The surface this nanobody covers combines strands and loops of a bacterial lipoyl-binding domain-containing protein, where prolines, methionines and other nonpolar residues lie among acidic glutamates. All structures here are models, and all binding outcomes are predicted from them rather than measured.

Target sequence: MAIVEIPAPMTGSIKELLVAVGDSVTEGQELLFLESMKMEIPVESPSAGTITEILVEPPQPVDEGALLIRLEA

Starting nanobody: QLQLVESGGGLVQPGGSLRLSCEASGFTEKSFFDYWYRQAPGKQRELVAFIIGRTTRGYADSVKGRFTISRDNAKNTVYLQMNSLRPEDTAIYYCAKLYLLEGPADLYWGKGTPVTVSS

Predicted starting complex, target first:
Amino acid sequence: MAIVEIPAPMTGSIKELLVAVGDSVTEGQELLFLESMKMEIPVESPSAGTITEILVEPPQPVDEGALLIRLEA
Amino acid sequence: QLQLVESGGGLVQPGGSLRLSCEASGFTEKSFFDYWYRQAPGKQRELVAFIIGRTTRGYADSVKGRFTISRDNAKNTVYLQMNSLRPEDTAIYYCAKLYLLEGPADLYWGKGTPVTVSS
Repeated sequence: MAIVEIPAPMTGSIKELLVAVGDSVTEGQELLFLESMKMEIPVESPSAGTITEILVEPPQPVDEGALLIRLEA
Repeated sequence: QLQLVESGGGLVQPGGSLRLSCEASGFTEKSFFDYWYRQAPGKQRELVAFIIGRTTRGYADSVKGRFTISRDNAKNTVYLQMNSLRPEDTAIYYCAKLYLLEGPADLYWGKGTPVTVSS
């Protein structure tokens, strides 16, 4: 099994979480919305797996590269 | 082993077009975070365009409507189509990927491809 970490793609703030710890997700599934550049940017899972940690909550500012979510693939 | 190689830069007249390419090797299929940055002499490196995930694209205000980012997963290549070029677009253009190995997330950078827009 592998741990997959999902980082913030850019500096912004967390707008909305779309998943919870324990959820199964698929590749490309939207996990949260990040507000940046006057846009709501969906942050997608790079793989299928199970959400094991959510490290952020709205409304939270985040820097590019900050870890947001871990999942087990 | 991880490598990003840019190409397609060069000298072009104002109003012209260039297509930059960024070929990736050694990366796993876990990264969907692709970027183009540029750095003009004496200035900070700035984000120009991004593709995040499958469908989300964005652009700096200074290039909206002129530049288009795209990705060809079969070739592990990201493109930047630059139209209606202006002298202020002169810079070294870098592709980057936000990539996770066992450890902290990092941006991995190409070597850069210079673009000069001059009459």

Numbering runs sequentially along each chain, with no antibody scheme. Every replacement is in the binder and is made on the running best, initially the starting nanobody.

## Candidate 1

Q: What does L100->V do in CDR3?

A: It scores about level with the running best, which stays. Leucine rests against target E5 and P7, while the shorter valine reaches only P7, suggesting that the E5 contact adds little.

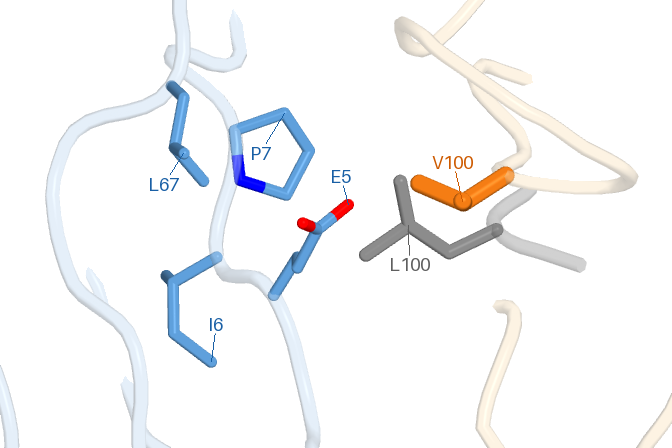
L100->V beside target E5 and P7, with the old side chain gray, the new one orange and target residues blue. Here and below, any dashes link polar atoms that lie close in one sampled model; the text counts only contacts that most of the models share.

## Candidate 2

Q: How does G53->R fare in CDR2?

A: It scores below the running best and is dropped. Glycine only grazes target E44, and the arginine variant cannot be placed reliably. Despite the nearby acid, a bulky positive side chain may not fit here.

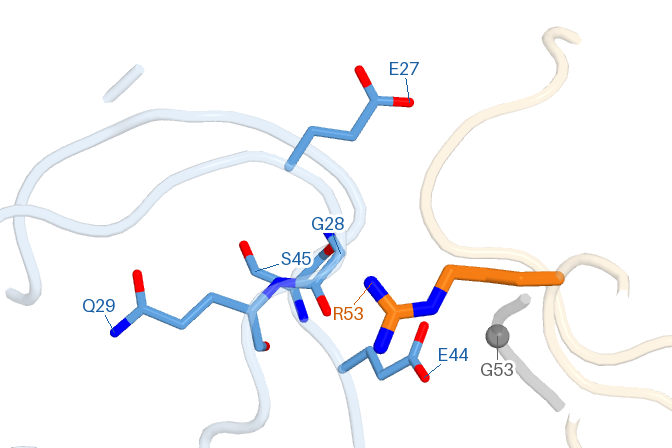
G53->R laid onto the earlier design's pose, near target E27, G28 and E44.

## Candidate 3

Q: What about F32->H, R54->H and L107->H, one in each CDR?

A: The trio scores below the running best and is discarded. Beforehand, F32 meets target P46, R54 forms a salt bridge with target E27, and L107 touches target E64. The new binding arrangement is uncertain, and no single histidine can be blamed.

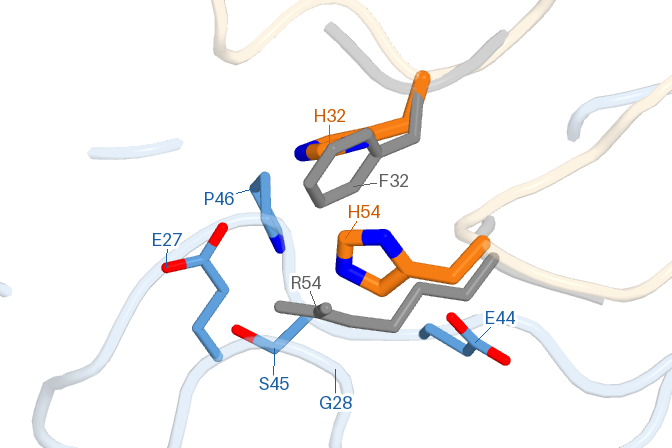
R54->H and F32->H near target E27, E44 and P46.

## Candidate 4

Q: What follows from T56->N, R57->K and Y59->W in CDR2?

A: This candidate scores below the running best and is set aside. T56 originally lies against target P42, while R57 and Y59 brush target M39 and M37, respectively. With no dependable model of the new complex, the cause remains open.

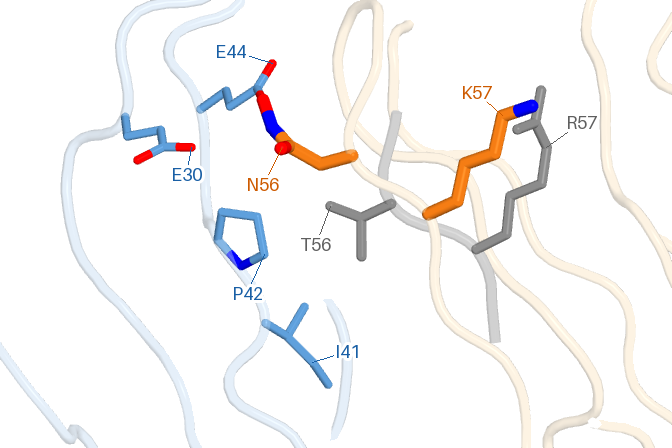
T56->N and R57->K near target I41, P42 and E44.

## Candidate 5

Q: Does S31->V in CDR1 make a difference?

A: Yes, it scores above the running best and takes its place. Neither residue touches the target steadily, and binder F32 loses its contact with target P46, so the contacts do not explain the gain.

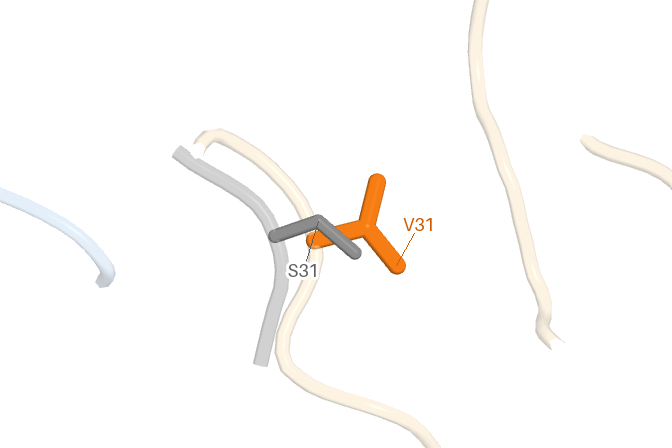
S31->V, with no target residue close enough to be drawn.

## Candidate 6

Q: What happens with F50->L in CDR2?

A: It scores far below the running best, so F50 stays. Phenylalanine sits against a nonpolar patch formed by target M10, M37, M39 and I41, whereas the leucine variant has no reliable placement. Leucine is also hydrophobic, so the broad, flat ring probably matters.

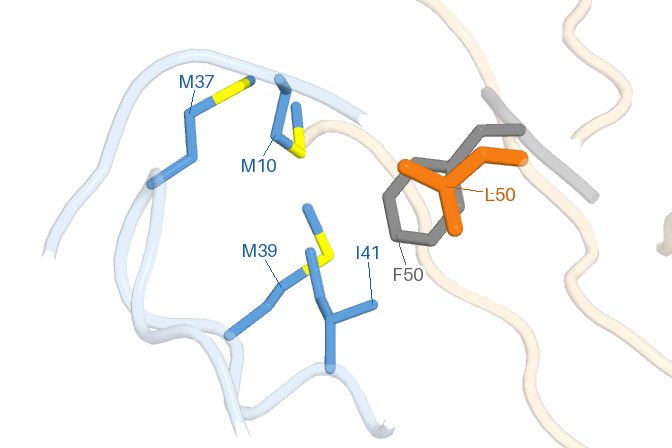
F50->L beside target M10, M37, M39 and I41.

## Candidate 7

Q: How does F33->Y in CDR1 compare?

A: Scoring far above the running best, it is carried forward. Phenylalanine contacts target P7 and P9; tyrosine keeps P9 and hydrogen-bonds to the backbone of target E44. Its hydroxyl plausibly adds a polar anchor while the ring still covers proline.

Other contacts move too. Binder K30 gains target E27, L100 trades target E5 for P7 and P46, and L47 and L107 lose their packing against target M37 and E64.

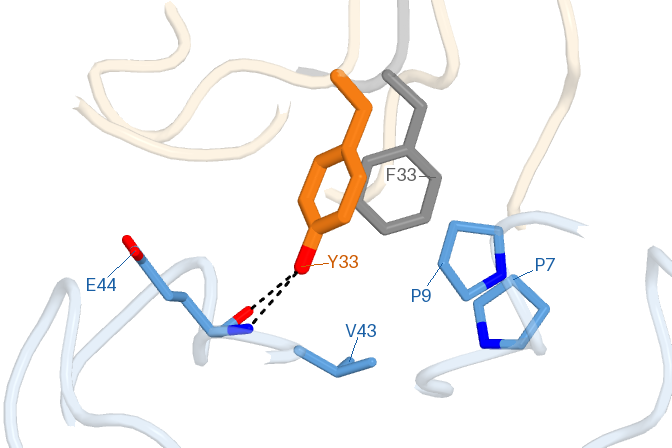
F33->Y among target P7, P9, V43 and E44.

## Candidate 8

Q: What comes of I52->L and R54->L in CDR2, with L107->K in CDR3?

A: Together they score above the running best, and all are kept. Position 52 retains target P9 but loses I41. R54 by now only skims target E44, whereas L54 makes a backbone hydrogen bond to it and lies against target E27 and G28. K107 turns a faint contact with target E64 into a salt bridge.

The binder also shifts: Y33 moves its hydrogen bond to the backbone of target P7, and L47 takes over target M37 from F50. The credit cannot be divided among these changes.

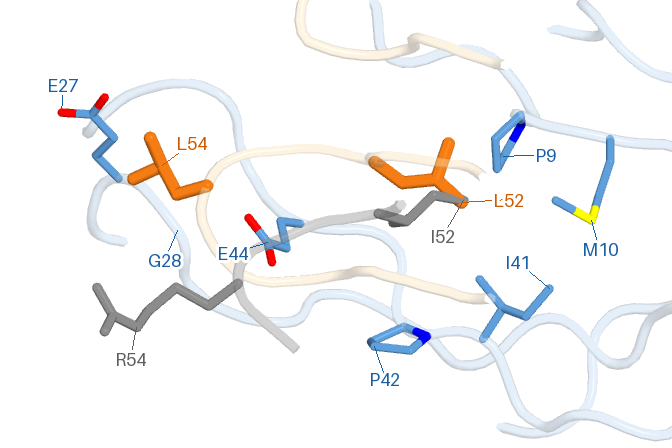
I52->L and R54->L near target P9, E27, G28, I41 and E44.

## Candidate 9

Q: How do F32->N in CDR1 and L98->M and Y99->A in CDR3 perform?

A: This candidate scores above the running best and succeeds it. Methionine touches target P9 and E64 as leucine does, and positions 32 and 99 have no lasting target contact before or after. Elsewhere, K30 gains target V4 and P46 and Y35 gains packing with target P9, while L100 loses target E5 and A105 its backbone bond to target G65. The benefit may be indirect, and its source is unresolved.

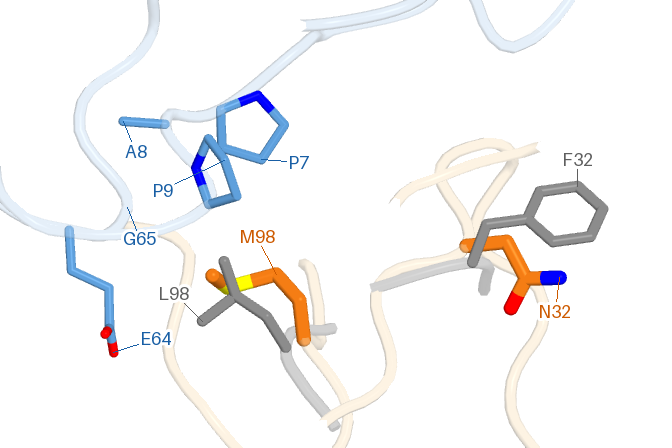
L98->M and F32->N with target P7, P9, E64 and G65.

## Candidate 10

Q: What about K30->E, T55->Y and K107->N, across the three CDRs?

A: The result is roughly a tie, leaving the running best unchanged. E30 loses target V4 and only brushes P46. Y55 keeps the backbone bond to target E44 but exchanges threonine's other hydrogen bond for contact with target G28 and E44. N107 hydrogen-bonds to target E64 in place of the salt bridge. Gains and losses may cancel.

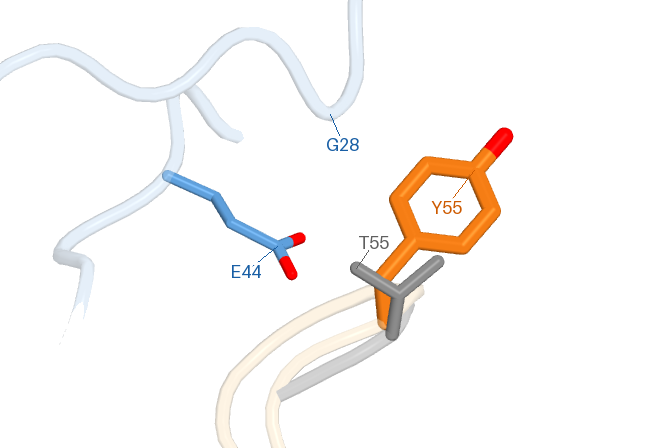
T55->Y beside target G28 and E44.

## Candidate 11

Q: Where do F50->I, G53->A and T55->N in CDR2 leave the design?

A: It scores far below the running best and is dropped. The binder shifts, with I50 touching target P9 and M10 but no longer M39 or I41. Neither A53 nor N55 holds a steady contact, so threonine's hydrogen bonds to target E44 disappear. Losing the ring is a likely contributor, though it is not isolated here.

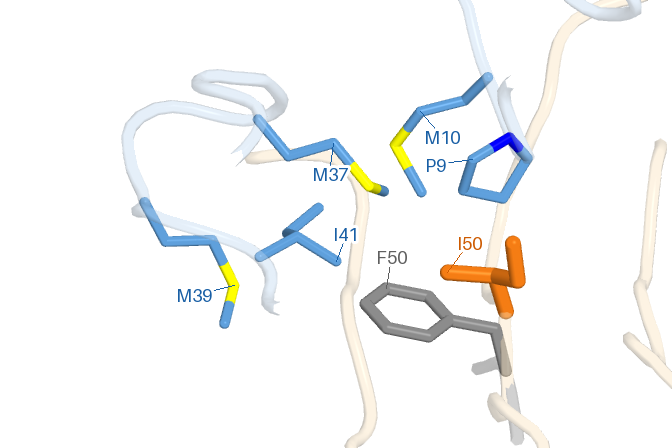
F50->I near target P9, M10, M39 and I41.

## Candidate 12

Q: What does K107->Y change in CDR3?

A: It scores about even with the running best and is not adopted. Tyrosine still lies against target E64 and, in place of the salt bridge, hydrogen-bonds to the backbone of target P9. A positive charge appears optional here.

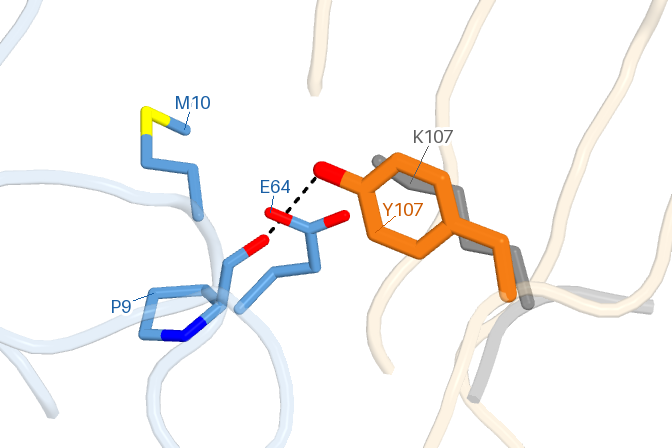
K107->Y near target P9, M10 and E64.

## Candidate 13

Q: How does A105->G fare in CDR3?

A: It roughly matches the running best, so alanine remains. Alanine nestles against target P7 and G65, while glycine bonds backbone to backbone with G65, perhaps offsetting the missing methyl group.

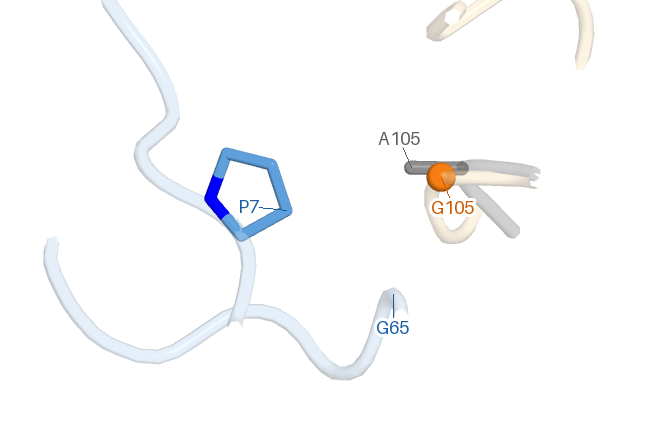
A105->G beside target P7 and G65.

## Candidate 14

Q: What results from K30->D in CDR1 with F50->L and L52->N in CDR2?

A: The combination scores far below the running best and is discarded. D30 leaves target V4 and P46, and L50 loses target M39 and I41 while scarcely reaching M10. N52 swaps contact with target P9 for a hydrogen bond to the backbone of target P42. Given candidate 6, F50->L could account for much of the drop.

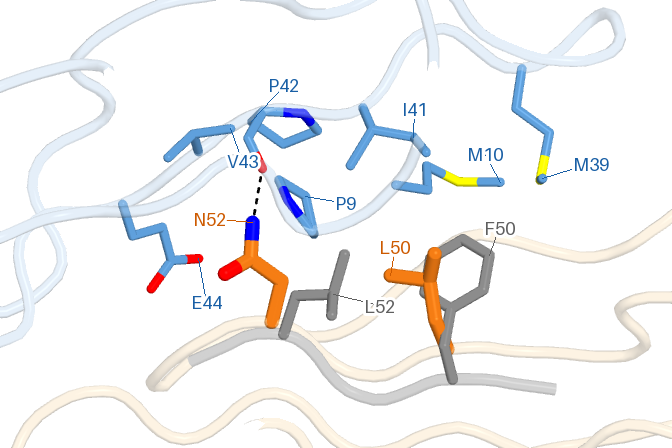
L52->N and F50->L near target P9, M10, M39, I41 and P42.

## Candidate 15

Q: And F50->S in CDR2?

A: It scores below the running best, which stands. Small, polar serine hardly reaches target M10 and loses M39 and I41, while binder Y35 and L47 lose packing with target P9 and M37. Uncovering the nonpolar patch is the likely cost, but the contacts do not explain why the drop is milder than with leucine.

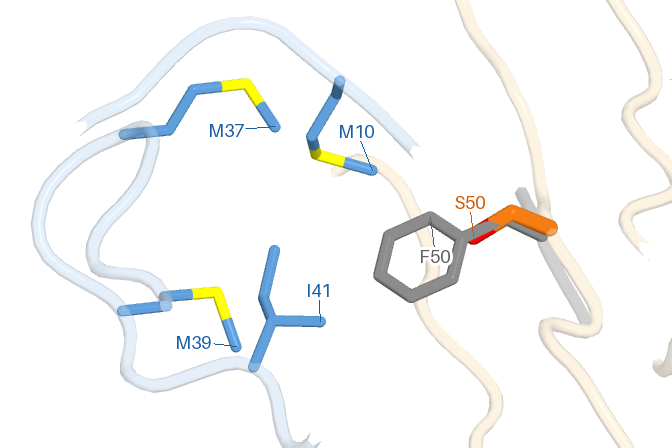
F50->S beside target M10, M37, M39 and I41.

## Candidate 16

Q: How do K30->T in CDR1 and L54->I and T55->S in CDR2 compare?

A: They score about level with the running best and are not kept. T30 retains target P46 but not V4, and I54 retains target E27 but not G28. The hydrogen bonds from positions 54 and 55 to target E44 persist, which may explain the similar outcome.

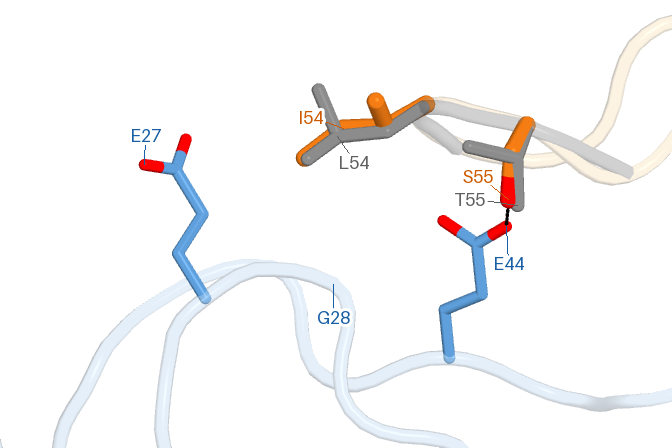
L54->I and T55->S near target E27, G28 and E44.

## What the target wants

The overall best is candidate 9, which scores far above the start and has a confidently predicted interface. It carries S31->V, F32->N, F33->Y, I52->L, R54->L, L98->M, Y99->A and L107->K.

Its sequence: QLQLVESGGGLVQPGGSLRLSCEASGFTEKVNYDYWYRQAPGKQRELVAFILGLTTRGYADSVKGRFTISRDNAKNTVYLQMNSLRPEDTAIYYCAKMALLEGPADKYWGKGTPVTVSS

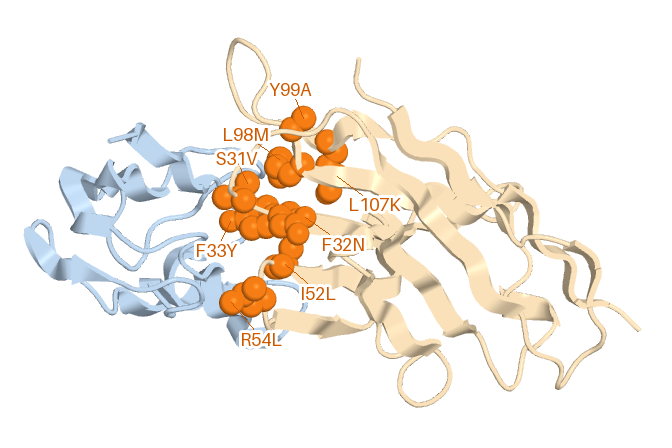
The whole final complex, with the target pale blue, the binder pale orange and side chains that differ from the start as orange spheres.

The predictions most clearly favor two aromatic binder residues: phenylalanine at 50, covering target M10, M39 and I41, and tyrosine at 33, pairing a ring against target P7 and P9 with a hydrogen bond to the target backbone. Binder Y35 makes similar contacts at target P9, and nonpolar V31, L52, M98 and L100 surround these prolines.

At the acidic sites, the favored design hydrogen-bonds to target E44 through binder positions 54 to 56 and meets target E64 with position 107, where lysine and tyrosine serve about equally. Binder positions 30, 100 and 105 also tolerate some variation.

The predictions argue against arginine at 53 and, above all, against trading the ring at 50 for an aliphatic or small polar side chain.